Designing a minibinder for the C-type lectin domain of the phospholipase A2 receptor

The chemical problem at this site is to satisfy the exposed backbone of a β-strand while accommodating the mix of nonpolar and charged side chains around it. The target is a C-type lectin domain of the secretory phospholipase A2 receptor from Pongo abelii. All structures and binding outcomes here come from computer models, with nothing measured.

Target sequence: HGGFCYKIDTVLRSFDQASSGYYCPPALVTITNRFEQAFITSLIGSVVKMKDSYFWIALQDQNDTGEYTWKPAGQKPEPVQYTHWNAHQPRYSGGCVAMRGRHPPGRWEVKHCRHFKAMSLC

Starting binder, 89 residues: MRVRMIEARRRNQIWIFAGPKERIERIFKALLKIVRDAKNDDDIYEAMRSSKELSGFTDEELQILVEMARTFRESRGRGDEEFNFRIRE

Computed backbone of the complex, before any changes:
Amino acid sequence: HGGFCYKIDTVLRSFDQASSGYYCPPALVTITNRFEQAFITSLIGSVVKMKDSYFWIALQDQNDTGEYTWKPAGQKPEPVQYTHWNAHQPRYSGGCVAMRGRHPPGRWEVKHCRHFKAMSLC
Amino acid sequence: MRVRMIEARRRNQIWIFAGPKERIERIFKALLKIVRDAKNDDDIYEAMRSSKELSGFTDEELQILVEMARTFRESRGRGDEEFNFRIRE
């Protein structure tokens, strides 16, 4: 095929809302390699113009173990091999991961799962 | 290799399909034809399932395409001020 399919929900939601499968069907995106990350970084820069934008991805430390894992809705946690953390990230355990839209675009940061609101990448 | 994408926007939702230029152009033409010829939403789904140009999509991807087509059809009749359906680089 050679194609990619994505949905961006620009409503600001908590991670718990975004990861439910209702607002971001079928699930938040997982990112497993640098080529996929590079495409997504370019995509969000070209189609979303807000300078202070963040996008939830399916990465979290659900049990506060200090280890972040991929957990798309309805699936078992999967270990992370590829990462794209921003400087000094992850800052703490037990959080949820959002991708920056800018400054620098595409970098992953830990945010509070219930209090931080972000767009969603599906 | 040249990459293009189909972008559909409505309000707070942006759908993106990206891929090789020739495939994306065929998909877009197929979508426009289906929207033009369909009499109802059920016709859109059946047309997409039977379309050779849309083969290889998962059921979930086809559902996204159906939603895009329904939105486009609705927009043509209503003039939705935030709807945007186009091919882009």
């Amino acid at each position: 095929h050679g194609g990619f399919c994505y949905k961006i929900d620009t409503v600001l939601r908590s991670f718990d809302q975004a990861s439910s499968g209702y607002y971001c069907p079928p699930a938040l995106v997982t990112i497993t390699n640098r080529f996929e990350q590079a495409f997504i970084t370019s995509l969000i820069g070209s189609v979303v113009k807000m300078k202070d934008s963040y996008f939830w991805i399916a990465l979290q430390d659900q049990n506060d173990t200090g280890e972040y894992t991929w957990k798309p809705a309805g699936q078992k946690p999967e270990p992370v091999q590829y990462t794209h953390w921003n400087a000094h990230q992850p800052r703490y355990s037990g959080g949820c991961v959002a991708m920056r839209g800018r400054h620098p675009p595409g970098r992953w940061e830990v945010k509070h799962c219930r209090h931080f609101k972000a767009m969603s990448l599906c | 290799m040249r990459v293009r994408m189909i972008e559909a926007r409505r309000r707070n939702q942006i759908w993106i399909f990206a891929g090789p230029k020739e495939r994306i152009e065929r998909i877009f033409k197929a979508l426009l034809k289906i929207v033009r010829d369909a009499k109802n939403d059920d016709d859109i789904y059946e047309a997409m399932r039977s379309s050779k140009e849309l083969s290889g999509f998962t059921d979930e991807e086809l559902q996204i395409l159906v939603e895009m087509a329904r939105t486009f059809r609705e927009s043509r009749g209503r003039g939705d001020e935030e709807f945007n359906f186009r091919i882009r680089e």

The binder's second strand pairs with the target's, with backbone hydrogen bonds from binder I14, I16 and A18 to target I8, Y6 and F4. Binder M5 and I16 rest against L43 on a target helix. Each design is compared with the incumbent, the best binder up to that point.

Is the R4F variant predicted to be the better binder? Prediction: no, it is comparable. Neither arginine nor phenylalanine at this first-strand position makes steady contact with the target, which may explain the tolerance. The starting binder stays the incumbent.

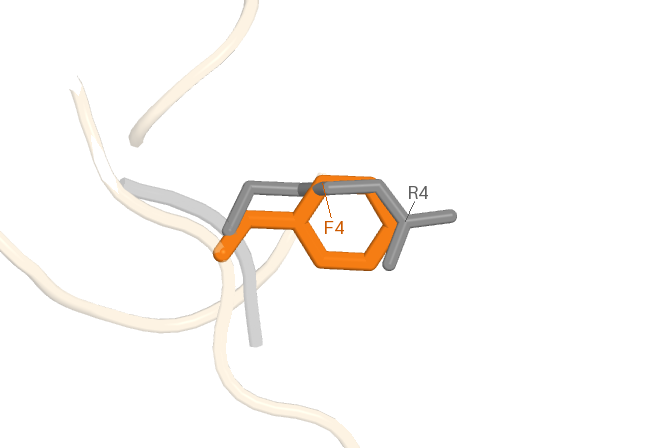
R4F, with no target residue near enough to draw; close-ups show the old side chain in gray, the new in orange and target residues in blue. Only one of the repeated predictions is pictured each time, with dashes for its possible hydrogen bonds; some don't hold up in repeat predictions, and the text doesn't count them.

Imagine a binder differing from the incumbent only by G77R. How would its modelled affinity compare? Prediction: much higher. Position 77, in the third helix, has no lasting target contact before or after. Elsewhere, binder Q63 and I64 in that helix gain contacts with target P26 and Y6. Replacing flexible glycine may steady the helix and help seat it. G77R is carried forward.

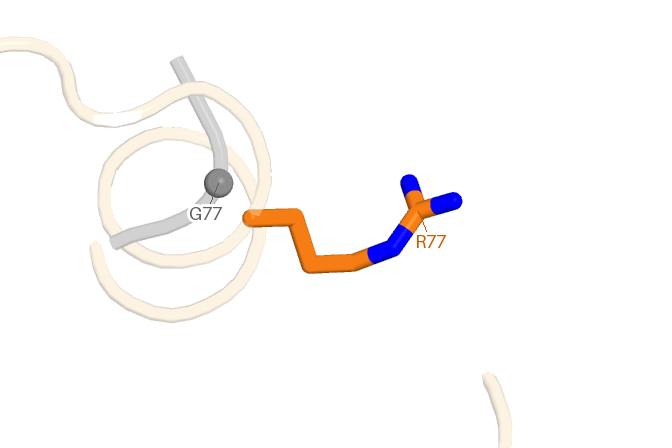
G77R, with the old binder laid onto the new pose and no target residue in range.

Is the A18K variant expected to bind worse than the incumbent? Prediction: yes, it is worse. Lysine keeps alanine's backbone bond to target F4 and contact with F39, and also leans on F4, but binder Q63 and I64 lose their new contacts. A long, charged side chain probably sits poorly among these aromatic rings. Alanine stays.

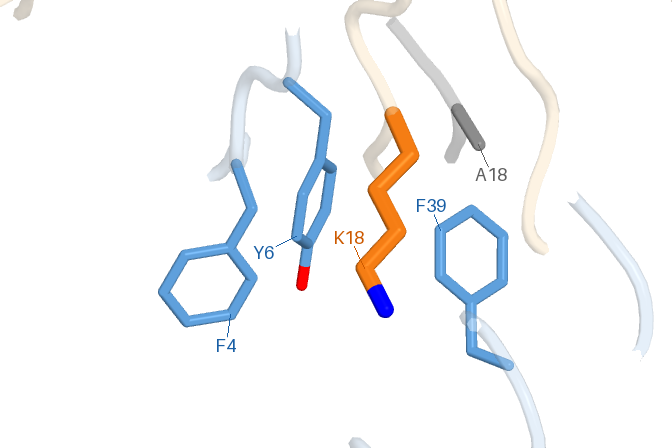
A18K beside target F4, Y6 and F39.

Does R23E give a better predicted binder? Prediction: no, a far worse one. Arginine in the first helix only grazes target G2 and G3, and glutamate makes no steady contact. The same Q63 and I64 contacts disappear. So light a touch hardly explains the loss, though reversing the charge might disturb the binder's own structure. Arginine stays.

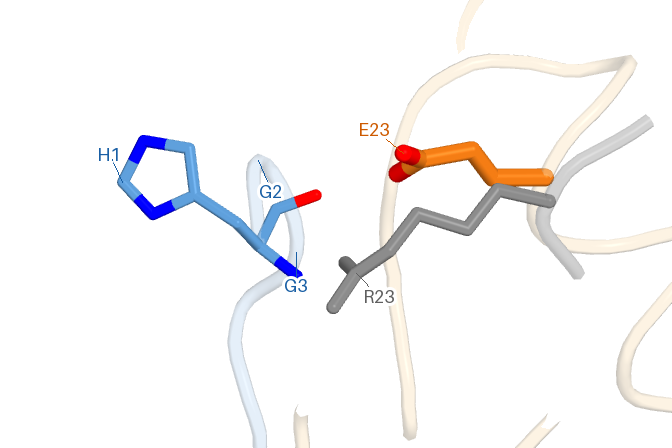
R23E near target H1, G2 and G3.

Suppose the only replacement is A18G. How would computed affinity compare? Prediction: much lower. The backbone bond to target F4 survives, but alanine's contact with F39 goes, and binder V3 and M5 picking up nearby contacts does not compensate. Taken with A18K, this suggests that the spot suits a small nonpolar side chain; glycine may also loosen the strand. Alanine is kept.

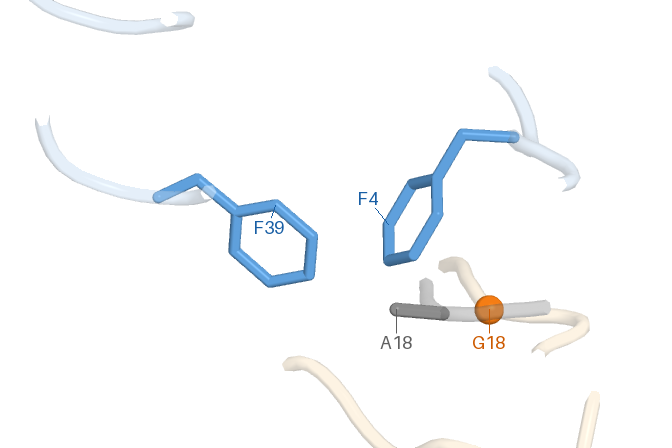
A18G beside target F4 and F39.

Is the N12E variant modelled as worse at binding? Prediction: no, it is better. This loop residue gives up a side-chain hydrogen bond to target T10 but keeps its backbone bonds there and its packing on T10 and V11. Its neighbor, binder Q13, gains a hydrogen bond to target D9, so the benefit may lie in how the loop settles. N12E joins the incumbent.

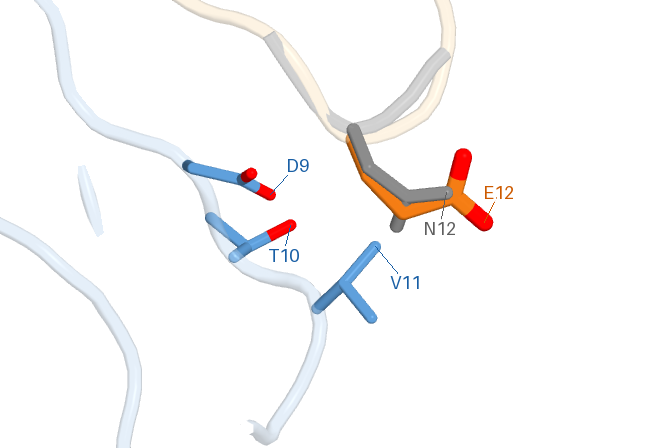
N12E with target D9, T10 and V11.

Is E12K predicted to improve binding? Prediction: no, it is far worse. Lysine retains the backbone bonds and the contact with target V11 but no longer packs on T10, and binder E60 and I64 come away from target P26. The order of glutamate, asparagine, then lysine suggests a preference for negative charge, although no salt bridge accounts for it. Glutamate stays.

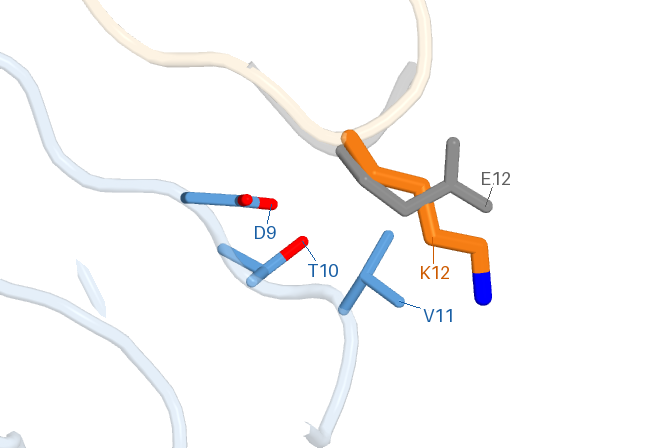
E12K with target D9, T10 and V11.

Picture the incumbent with D43E alone. What happens to its expected affinity? Prediction: it falls sharply. Neither acid, in the binder's second helix, holds a contact with the target. Binder I64 and E67 lose packing, and binder R88 approaches the like-charged target K49. The position's own contacts do not explain why one extra methylene costs so much. The replacement is dropped.

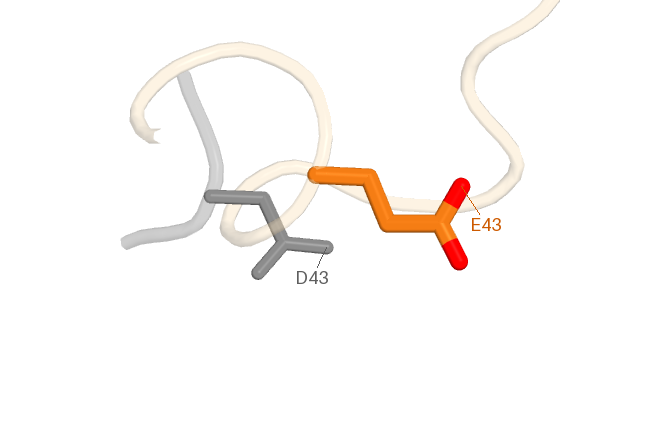
D43E, with no target residue close enough to show.

Is the F17Y variant a weaker binder in the model? Prediction: yes, much weaker. Phenylalanine on the pairing strand lies against target C5. Tyrosine keeps that contact, adds G3 and F4, and hydrogen-bonds to the backbone of target H1, yet binder E12, E60 and I64 lose packing. Accommodating the hydroxyl may shift the binder at the expense of other contacts. Phenylalanine stays.

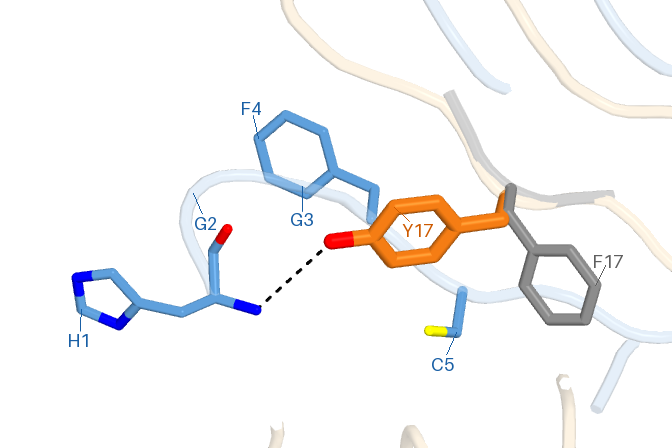
F17Y alongside target H1, G2, G3, F4 and C5.

Is I64F predicted to make a better binder? Prediction: no, a far worse one. From the third helix, isoleucine touches target C5, Y6 and P26. Phenylalanine loses P26, and binder E60 and E61 also lose their packing. The rigid ring is probably too bulky to let the helix lie close. Isoleucine stays.

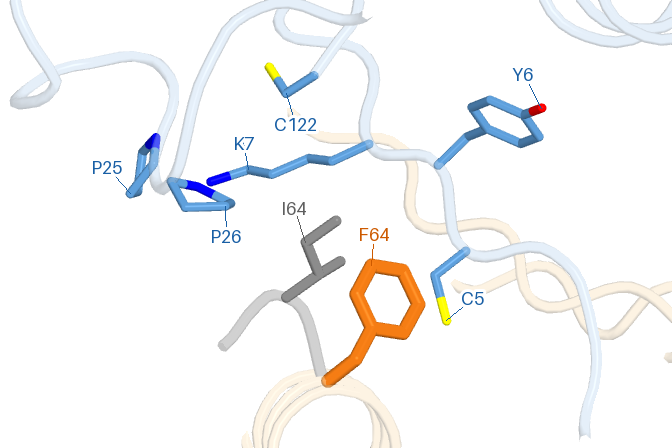
I64F among target C5, Y6, K7, P25, P26 and C122.

Imagine changing only E67N. How would modelled affinity compare? Prediction: much lower. Glutamate in the third helix packs against target K7 and forms a salt bridge with it. Shorter, neutral asparagine does neither, and binder I64 slips off target Y6 and P26. The charge pair plausibly anchors this helix, and glutamate is kept.

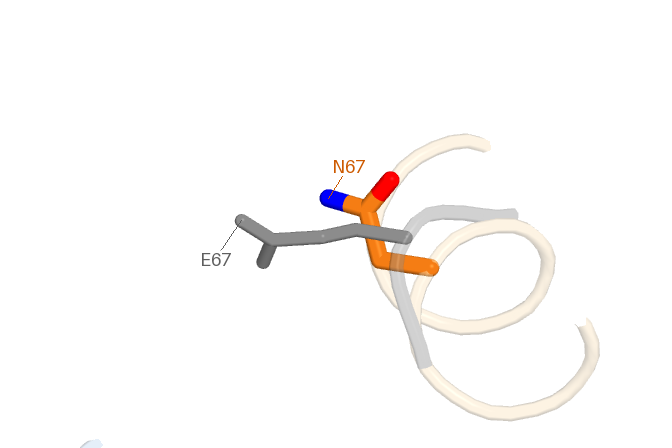
E67N, with the old binder laid onto the new pose and no target residue near enough to draw.

Is the W15F variant expected to bind worse? Prediction: yes, far worse. Both rings lie against target K7 from the pairing strand, but with phenylalanine, binder Q13 loses its hydrogen bonds to target K7 and D9. The broader indole may hold the lysine in position for its polar partners. Tryptophan stays.

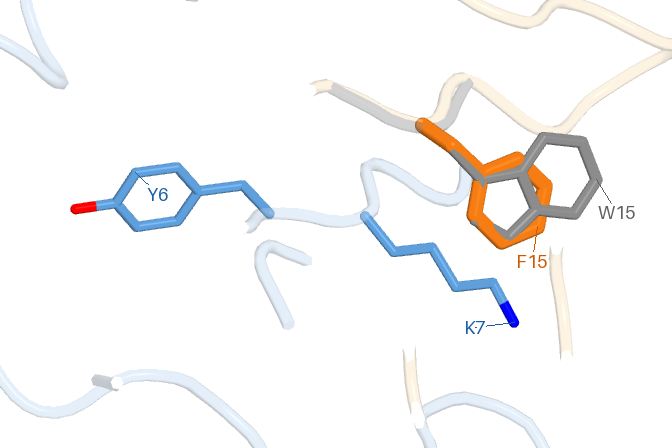
W15F next to target Y6 and K7.

Does I14W come out as the better predicted binder? Prediction: no, it is worse. Tryptophan preserves the backbone bond to target I8 and reaches V47, but binder R9 loses its hydrogen bond to the V47 backbone and binder M5 leaves target L43. The large ring may crowd the first strand away from the target helix. Isoleucine stays.

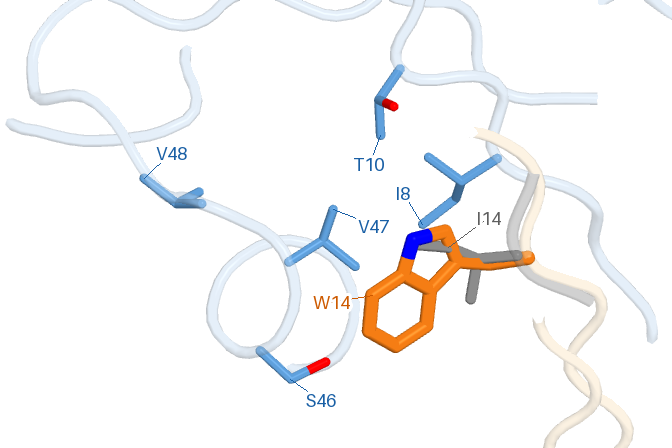
I14W among target I8, T10, S46, V47 and V48.

Consider a version differing only by E60R. How would its computed affinity compare? Prediction: higher. Glutamate in the third helix simply rests on target P26. Arginine keeps that contact and hydrogen-bonds to the backbones of target C5 and C122. Its long side chain can donate hydrogen bonds to carbonyl oxygens, which glutamate cannot, and this likely explains the gain. E60R is carried forward.

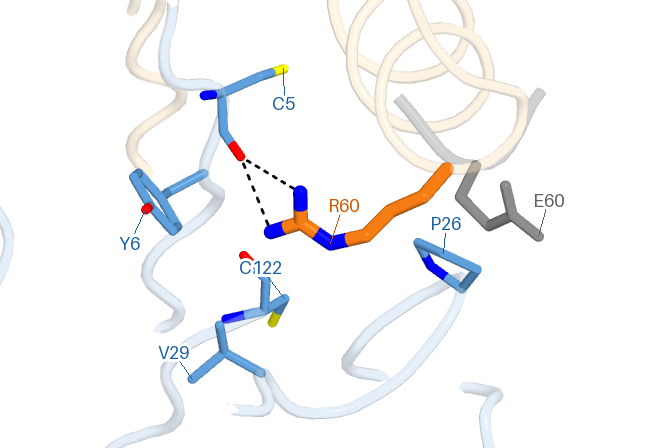
E60R with target C5, Y6, P26, V29 and C122.

With R60 in place, is I64F modelled as worse at binding? Prediction: yes, far worse. Phenylalanine again keeps target C5 and Y6 but loses P26. Binder R60 also loses its bond to the C5 backbone and binder Q63 leaves P26, consistent with a ring that props the helix away. Isoleucine is kept.

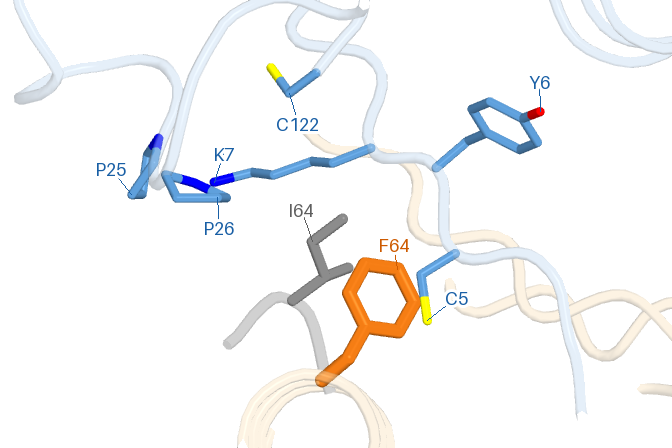
I64F in the R60 binder, among target C5, Y6, K7, P25, P26 and C122.

Is the T71M variant predicted to be better? Prediction: no, it is worse. Neither residue at this third-helix position touches the target steadily, and the contacts offer no explanation. Threonine stays.

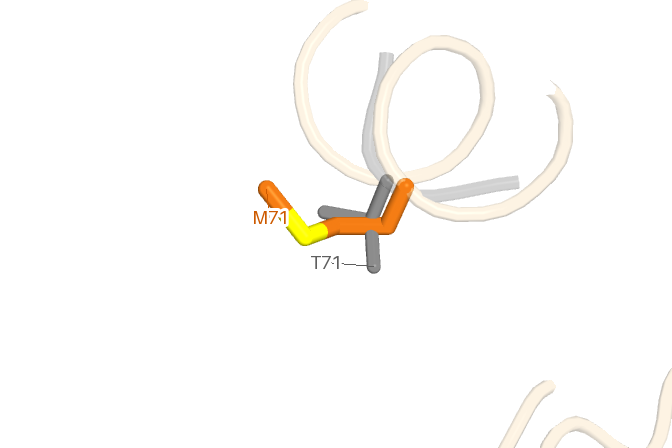
T71M, with no target residue within drawing range.

Suppose F17Y is the only change to the R60 incumbent. How would expected affinity compare? Prediction: much lower. Phenylalanine packs on target C5, whereas the tyrosine design yields no reliable binding arrangement, so its contacts cannot be interpreted. The result agrees with the earlier sign that a hydroxyl is unwelcome here, and phenylalanine stays.

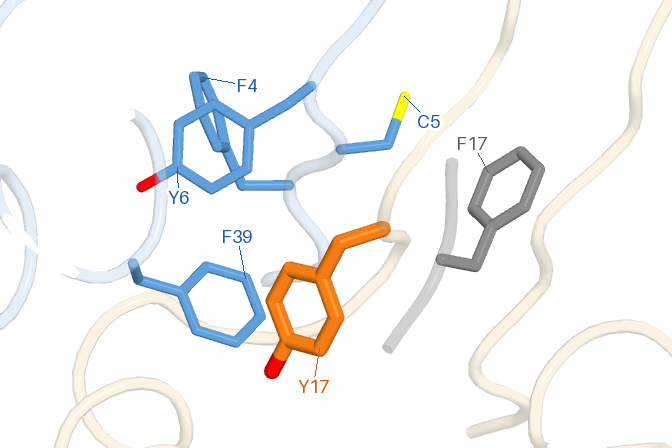
F17Y with target F4, C5, Y6 and F39.

Is the F28N variant computed to bind worse? Prediction: no, it is about equivalent. This first-helix position has no steady target contact with either residue. Losing a nonpolar ring could still affect folding, which this comparison does not settle. The incumbent is unchanged.

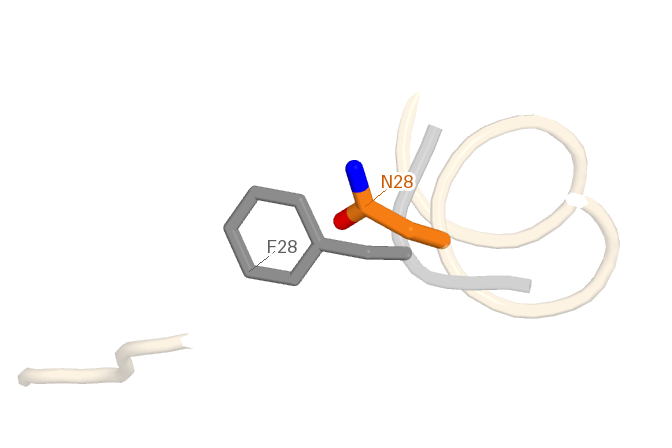
F28N, with no target residue near enough to appear.

Is I14M predicted to give a better binder? Prediction: no, a far worse one. The binder docks differently, and methionine only brushes target K7 and I8, without isoleucine's backbone bond to I8. Since tryptophan also fares worse, the compact, β-branched shape of isoleucine may be what supports this strand. The replacement is dropped.

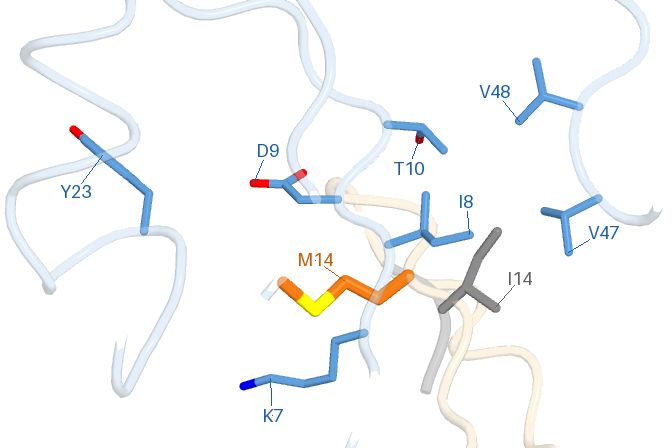
I14M with target K7, I8, D9, T10, Y23, V47 and V48.

The best design overall carries G77R, N12E and E60R. It is predicted to bind far better than the starting binder, and its interface is modelled with confidence.

Final sequence: MRVRMIEARRREQIWIFAGPKERIERIFKALLKIVRDAKNDDDIYEAMRSSKELSGFTDRELQILVEMARTFRESRRRGDEEFNFRIRE

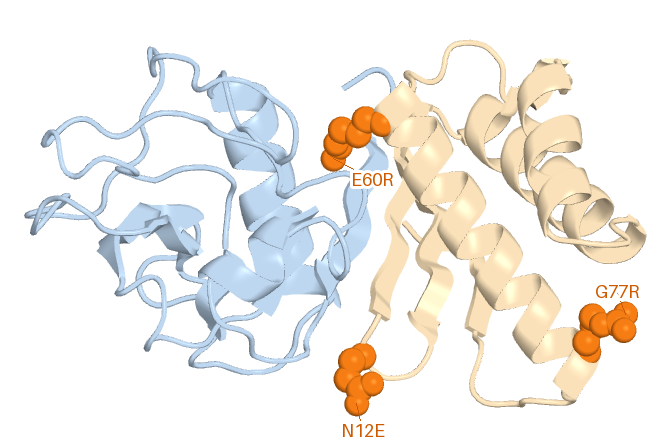
The final complex, with the target pale blue, the binder pale orange and side chains that differ from the start as orange spheres.

The predictions favor a binder that pairs a strand with target F4, Y6 and I8 and lays a helix alongside. On the binder's strand they favor β-branched isoleucine at 14, tryptophan at 15 against target K7, phenylalanine at 17 against C5, and alanine at 18 against F39, with glutamate at 12 in the preceding loop. Binder M5 and I16 cover target L43, though neither is varied here. On the helix they favor arginine at 60 for backbone hydrogen bonds, isoleucine at 64 to fit by target P26, and glutamate at 67 to pair with K7.

They disfavor extra bulk at binder positions 14 and 64, a hydroxyl at 17, a smaller ring at 15, glycine at 18, lysine at 12 or 18, and loss of the acid at 67. Positions with little or no target contact also need care: the models prefer arginine at 23 and 77, aspartate at 43 and threonine at 71.